# Nanobody substitutions against a GDSL-like lipase

The target is a GDSL-like Lipase/Acylhydrolase family protein from Bacillota, possibly a single domain of it.

Target sequence: MMQLRTKTIVCFGDSNTWGYDAKTELRFDDQTRWTGLLATYLDSSYRVVEEGLSGRTSVCEDPLFEGLSGLSYLHPCLMSHSPLDLVIIMLGTNDTKARFGLTSYNIAQGIVRLAKKARGTVSGIGGRSPEVLVIAPPPIGEKYTKLQ

Starting nanobody, numbered sequentially along the chain: QVQLVESGGGLVQAGGSLRLSCAASGRTSSIISVGWFRQAPGKEREIVGAILWPIDLTYYADSVRGRVTISRDYAQNTVYLQMNSLKPEDTAVYYCAAAVTLRGGLIPKQDQYRYWGQGTQVTVSS

In silico complex, binder last:
């Protein structure tokens, strides 16, 4: 068996990460959704962990649906998958829902707060925190493409 | 306020190798990706490959896959493009570019690269 260390990437997001196909109302298969394509593109030294939840926001609790705040779940998510090397955060789409009343500046502040929490969560190897990569979500209605 | 300077271009025989350098200065902590692009005479600029700064995740265009490697020197904020088995069709001006945000995916599109170097000429003779 090879002794090379497997690097773990957690993809933390919403339906854009879960792979919701609005045309069929089903999940895109792993050859279509970006997390699956990423796993295919990366070699066996990487493990991609999918943590997409339809409806997830960056920081707001949703008064209509339980468990959708990214901020509330991030710690248990990262610790459950520790040790990990990278957290990819793609959120913000659901933060725009009218019931939250957030400006684009407020949403950016929430994403920054979430990213800071991820950087401060000791879930890496050797007592380190993971690298954090923030991706702005695609425009509403745009089909999610490969690693784009 | 990111400045990029390419170097290492020149004339090389087909089958040869060349290493290009992209030295970044200024607000380099804001860089999320460095991409290498090329433009041959009469053609549109095209991506050669890119690296995501935090974990050195690399992407290569199909036309160069297996012949190029992108790497990074963290201490000098420098990104390299190692090109091997060069062909005359690789003749182009090569640019490095930096993106400071990502939208819609891990590999930024050309229009998401905010900062560009001046370019360095690579000429591959047959």
């Amino acid at each position: 068996m090879m002794q090379l260390r497997t690097k773990t990437i957690v993809c933390f997001g919403d339906s854009n990460t879960w792979g919701y196909d609005a045309k069929t109302e089903l999940r895109f298969d792993d050859q279509t959704r970006w997390t699956g394509l990423l796993a295919t593109y990366l070699d066996s030294s990487y493990r991609v962990v999918e943590e997409g939840l339809s409806g997830r926001t960056s920081v707001c609790e949703d008064p209509l649906f339980e468990g959708l705040s990214g901020l509330s779940y991030l710690h248990p998510c990262l610790m459950s998958h520790s040790p990990l090397d990278l957290v990819i955060i793609m959120l913000g789409t659901n933060d725009t829902k009218a019931r939250f009343g957030l400006t684009s500046y407020n949403i950016a502040q929430g994403i920054v707060r979430l990213a800071k929490k991820a950087r401060g969560t000791v879930s890496g190897i050797g007592g380190r925190s993971p690298e954090v990569l923030v991706i702005a979500p695609p425009p509403i209605g745009e089909k999610y493409t490969k690693l784009q | 306020q990111v400045q990029l300077v390419e170097s290492g271009g020149g004339l090389v025989q087909a089958g040869g190798s060349l290493r290009l350098s992209c030295a970044a200065s200024g607000r380099t902590s804001s860089i999320i990706s460095v991409g290498w692009f090329r433009q041959a005479p009469g053609k549109e600029r095209e991506i050669v490959g890119a690296i995501l700064w935090p974990i050195d995740l690399t992407y290569y265009a199909d036309s160069v896959r297996g012949r190029v490697t992108i790497s990074r020197d963290y201490a000098q904020n420098t990104v390299y493009l190692q090109m091997n088995s060069l062909k005359p069709e690789d003749t182009a001006v090569y640019y490095c570019a930096a993106a400071v945000t990502l939208r819609g995916g891990l590999i930024p599109k050309q229009d998401q690269y905010r900062y560009w170097g001046q370019g360095t000429q690579v000429t591959v003779s047959s």

All structures and binding effects described here come from prediction, not experiment.

## Variant 1

With nanobody substitutions Pro54 to Asn and Gly104 to Leu, computed binding goes down sharply. In the parent (the best design so far), Pro54 in CDR2 rests against target Glu131, and Gly104 in CDR3 forms a backbone hydrogen bond with target Ala136. The variant cannot be placed reliably, perhaps because leucine crowds that backbone pairing.

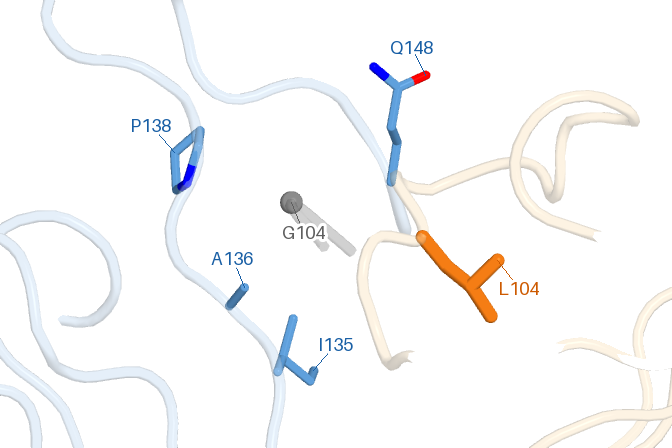
Gly104 to Leu, overlaid on the parent's pose near target Ile135, Ala136 and Pro138, with the old side chain gray, the new one orange and target residues blue. These views use one predicted model apiece and draw its polar contacts as dashes; the discussion ignores those that don't recur across predictions.

## Variant 2

Leu57 to Ile, Leu106 to His and Lys109 to Asn together underperform badly in silico. No dependable pose emerges. The parent's Leu106 sits among target Trp34, Leu38, Ile88 and Ile135, a hydrophobic patch that may suit polar histidine poorly, though the other substitutions could contribute.

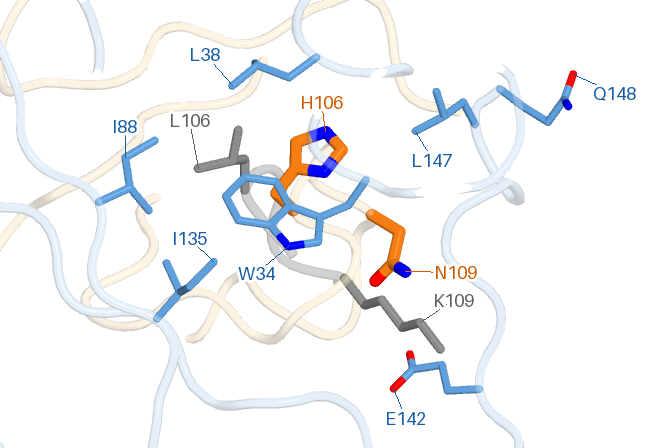
Leu106 to His and Lys109 to Asn, with target Trp34, Leu38, Ile88 and Gln148.

## Variant 3

After Arg103 to Glu, Gly105 to Phe and Lys109 to Asp, predicted binding is greatly reduced. In the parent, Arg103 contacts target Ala136, Lys109 contacts target Gln148, and Gly105 only grazes the surface. The new pose is uncertain, so two charge reversals and an added ring all remain possible causes.

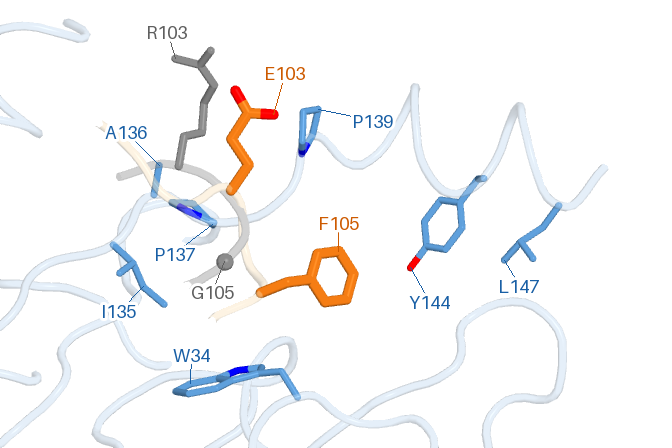
Arg103 to Glu and Gly105 to Phe, with target Trp34, Ile135, Ala136 and Tyr144.

## Variant 4

Combining Ser33 to Asn with Leu57 to Met improves predicted binding. CDR1 position 33 makes no lasting contact before or after. In CDR2, Leu57 touches only target Leu42, whereas the longer, flexible methionine also reaches Leu38, plausibly burying more nonpolar surface. Nanobody Leu106 also gains a backbone hydrogen bond to target Tyr144. This variant becomes the parent.

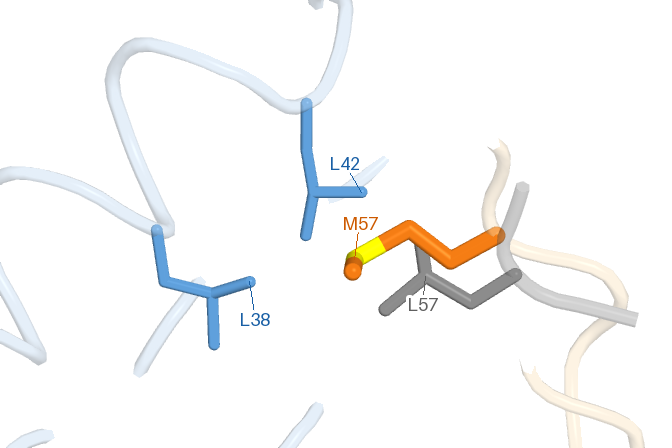
Leu57 to Met, with target Leu38 and Leu42.

## Variant 5

Leu102 to Tyr with Gly104 to Asp is expected to give a much weaker binder. Tyr102 keeps leucine's contacts with target Leu133 and Ile135, both positions still hydrogen-bond to target Ala136, and Asp104 adds target Pro138. However, the pose shifts, separating nanobody Leu52 from target Leu133 and nanobody Arg103 from target Ala136, while Met57 changes partners. Extra bulk or charge may unsettle the fit.

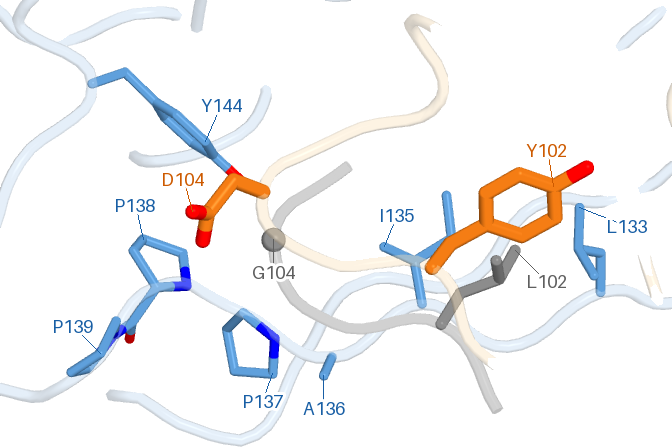
Gly104 to Asp and Leu102 to Tyr, with target Leu133, Ile135, Ala136 and Pro138.

## Variant 6

Computed binding drops steeply with Pro54 to Phe, Leu102 to Val and Gly104 to Met. The complex has no trustworthy pose. Pro54 only skims the target in the parent, while the other two residues pair with the backbone of target Ala136, making a disturbed CDR3 the likelier explanation.

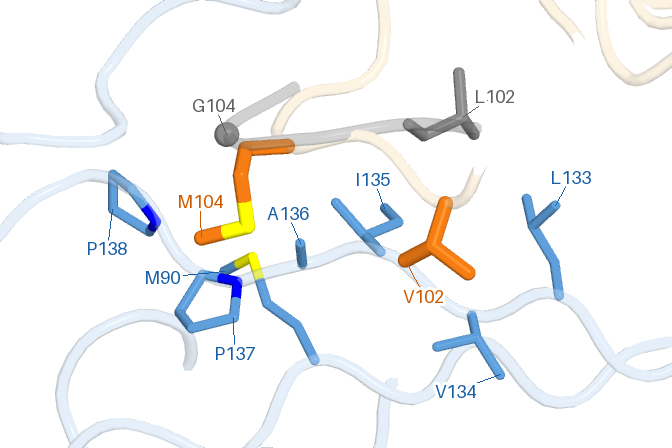
Gly104 to Met and Leu102 to Val, overlaid on the parent's pose near target Leu133, Ile135 and Ala136.

## Variant 7

The pair Arg103 to Lys and Ile107 to Phe underperforms in silico. Lysine preserves the positive charge and the contact with target Ala136. Phe107 keeps the backbone hydrogen bond to target Leu147 but loses isoleucine's packing against Leu147 and Gln148, which may account for the decline.

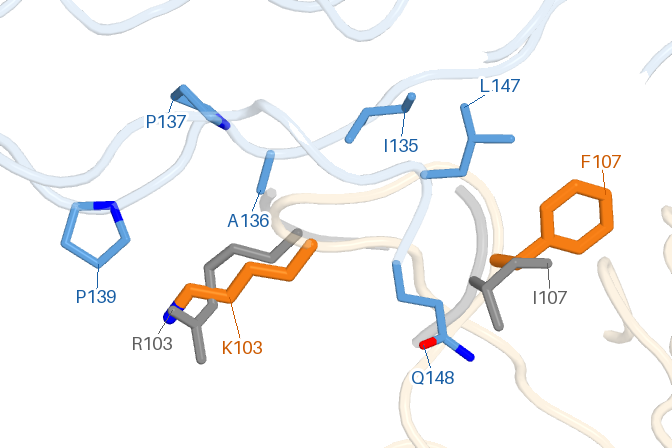
Arg103 to Lys and Ile107 to Phe, with target Ala136, Leu147 and Gln148.

## Variant 8

With Pro54 to Asn, Asp56 to Ser and Arg114 to Gln, the nanobody is expected to be a much stronger binder. None of the new residues holds a steady target contact, but the pose shifts. Nanobody Met57 trades target Leu38 for Ile9 and Tyr46, and nanobody Tyr59 gains target Leu42. Nanobody Leu106 loses target Ile135 and its hydrogen bond to Tyr144.

The benefit is probably indirect, perhaps because removing a rigid proline and a charge lets CDR2 settle differently. Tolerance of Asn54 here also casts suspicion on Leu104 in variant 1. All three substitutions carry forward into the new parent.

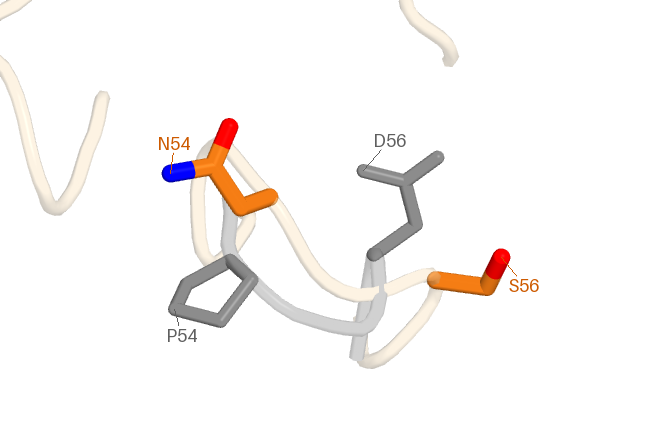
Pro54 to Asn and Asp56 to Ser, with the old binder overlaid on the new pose and no target residue near enough to draw.

## Variant 9

Tyr59 to Met plus Leu106 to Ile leaves predicted binding essentially unchanged. Met59 keeps target Tyr41 and exchanges Leu42 for Leu38. Ile106 retains target Ile88 and Leu133 but lets go of Trp34 and Leu38. Both positions seem to accept another nonpolar side chain, although opposing effects could cancel. The parent stays.

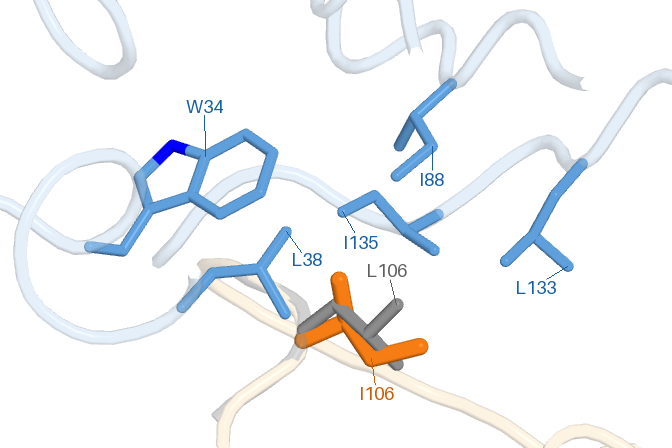
Leu106 to Ile, with target Trp34, Leu38, Ile88 and Leu133.

## Variant 10

Ile55 to Ala, Tyr59 to Leu and Gly105 to Trp send computed binding far down. Ala55 keeps target Leu86 but loses Glu131, while Leu59 adds target Leu38. Trp105 presses against target Asn16, Trp34, Met90 and Pro138, where glycine made little contact, and neighboring Leu106 loses target Ile88. The large ring may gain its contacts by displacing the loop.

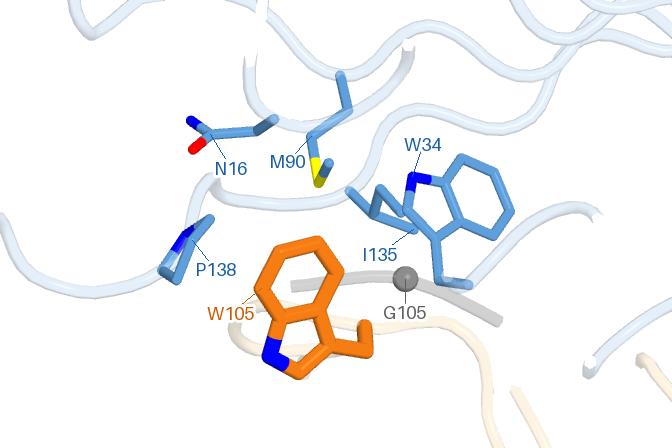
Gly105 to Trp, with target Asn16, Trp34, Met90 and Pro138.

## Variant 11

Predicted binding is strongly reduced by Gly105 to Phe with Lys109 to Ser. No reliable pose remains. Since Lys109 merely brushes target Gln148 in the parent, the likelier cause is replacing the small, flexible glycine beside target Trp34, Met90 and Ile135.

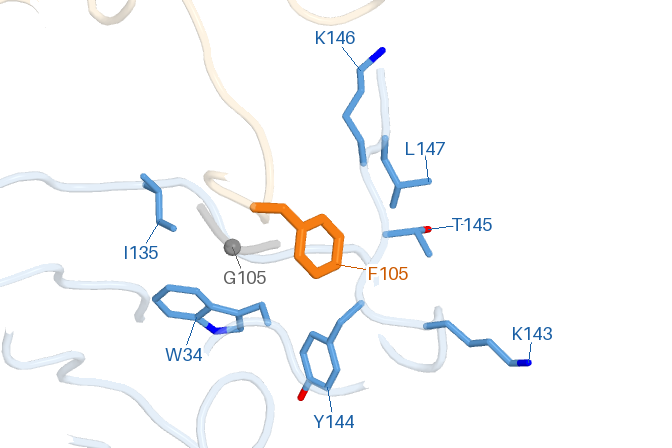
Gly105 to Phe, with target Trp34, Ile135 and Tyr144.

## Variant 12

Arg103 to Gly, Gly105 to Val and Leu106 to Ile underperform by a wide margin in silico. The model cannot settle on a pose. Ile106 is tolerated in variant 9, which points toward valine's branching or the loss of arginine. In this parent, Arg103 lies along target Ala136, Pro138 and Pro139 and hydrogen-bonds to the Pro137 backbone.

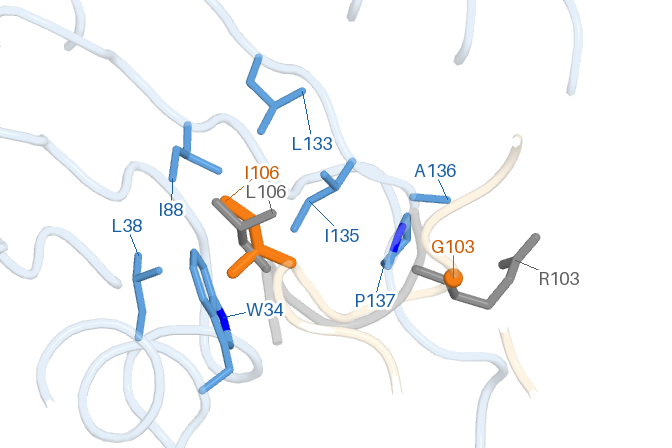
Leu106 to Ile and Arg103 to Gly, with target Trp34, Ile88, Ala136 and Pro137.

## Variant 13

For Met57 to Leu with Lys109 to Ile, computed binding holds about level. Leu57 keeps target Tyr46 but loses Ile9 and Leu42, and nanobody Tyr59 also loses that leucine. Meanwhile, Ile109 meets target Leu147 and nanobody Ile107 gains target Leu38, so new CDR3 packing may offset the CDR2 losses. Neither substitution is kept.

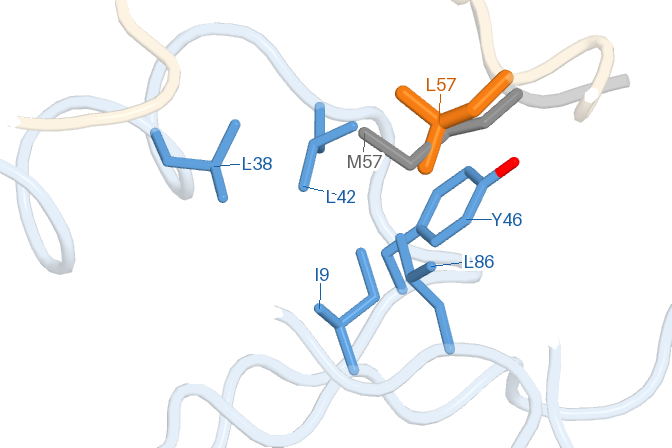
Met57 to Leu, with target Ile9, Leu42 and Tyr46.

## Variant 14

Gly104 to Ile, Gly105 to Lys and Ile107 to Leu yield what is expected to be a far weaker binder. Its placement is uncertain. The parent's Ile107 lies against target Trp34 and Leu37, and leucine is a modest change there. Losing both glycines more plausibly disrupts the loop's shape.

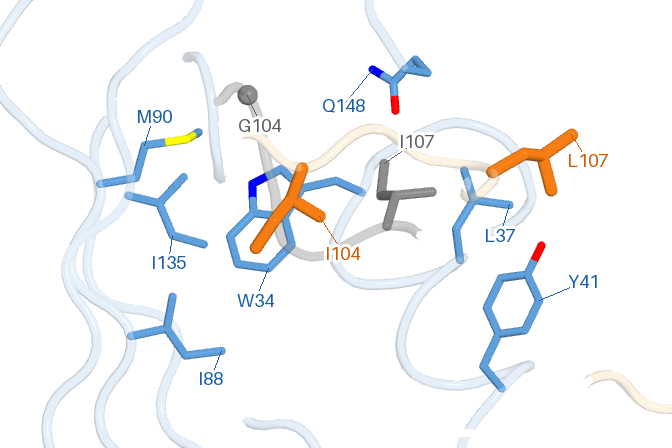
Gly104 to Ile and Ile107 to Leu, overlaid on the parent's pose near target Trp34, Leu37 and Ile135.

## Variant 15

When Met57 to Leu accompanies Arg103 to Gln, predicted binding is greatly reduced. Leu57 loses target Ile9. Gln103 keeps the hydrogen bond to target Pro137 but loses contact with Pro138. Nanobody Tyr59 leaves target Leu42, and framework residues Tyr60 and Arg65 lose hydrogen bonds to target Tyr41 and Thr40, respectively. Variant 13 tolerates Leu57, hinting that arginine matters, though Ile109 may compensate there.

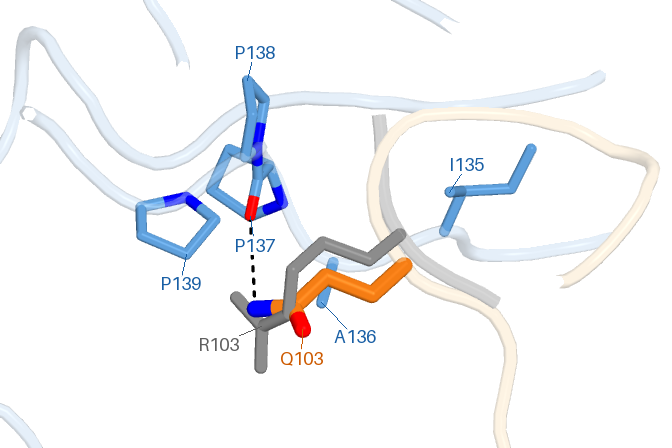
Arg103 to Gln, with target Ala136, Pro137, Pro138 and Pro139.

## Variant 16

Leu102 to Phe and Ile107 to Pro lower computed binding drastically. No credible pose is found. Phenylalanine may fit less well than leucine against target Leu133 and Ile135, while proline could constrain the loop beside target Trp34 and Leu37.

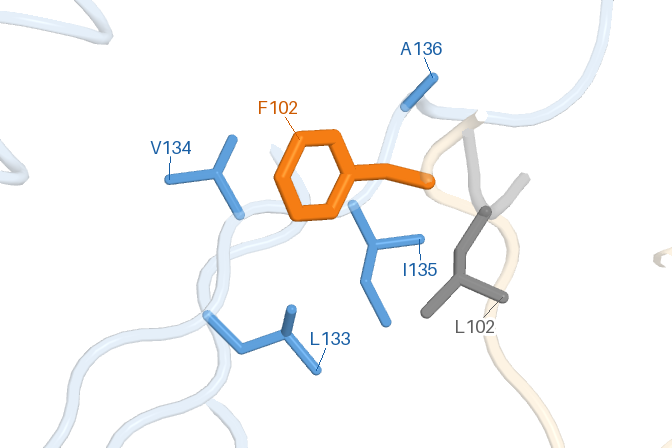
Leu102 to Phe, overlaid on the parent's pose near target Leu133, Ile135 and Ala136.

## The final design and what the predictions favor

Variant 8 is the best overall, with a confidently modelled interface and predicted binding far above the start. It carries Ser33 to Asn, Pro54 to Asn, Asp56 to Ser, Leu57 to Met and Arg114 to Gln.

Final nanobody: QVQLVESGGGLVQAGGSLRLSCAASGRTSSIINVGWFRQAPGKEREIVGAILWNISMTYYADSVRGRVTISRDYAQNTVYLQMNSLKPEDTAVYYCAAAVTLRGGLIPKQDQYQYWGQGTQVTVSS

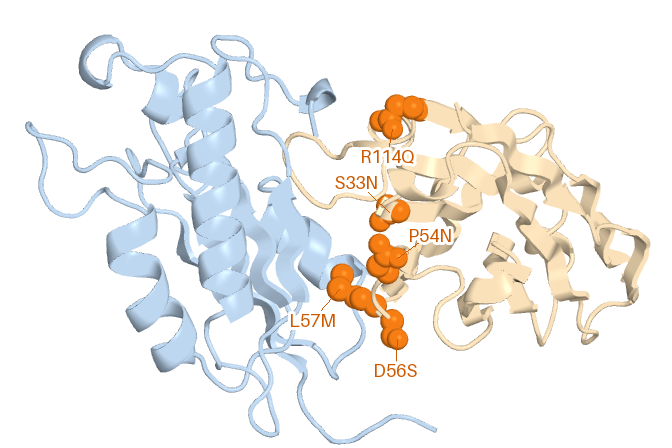
The final complex, with the target pale blue, the nanobody pale orange and side chains that differ from the start as orange spheres.

The predictions favor nonpolar packing secured by backbone hydrogen bonds. In CDR2, that means Ile55 against target Leu86 and Glu131, a flexible Met57 against target Ile9, Leu42 and Tyr46, and tyrosine or possibly methionine at 59 against target Tyr41. Framework Tyr60 and Arg65 bond to the target backbone nearby. Small polar residues suit nanobody positions 54 and 56.

In CDR3, the favored arrangement pairs Leu102 and Gly104 with the backbone of target Ala136 and lays the long Arg103 along target Pro137 to Pro139. Aliphatic side chains at 106 and 107 cover the patch around target Trp34, Leu37, Leu38 and Ile88.

The predictions argue against replacing nanobody Gly104 or Gly105, or altering Leu102 or Arg103. Every variant that does so fares worse, even with added contacts, although each carries several substitutions and individual effects remain inferences.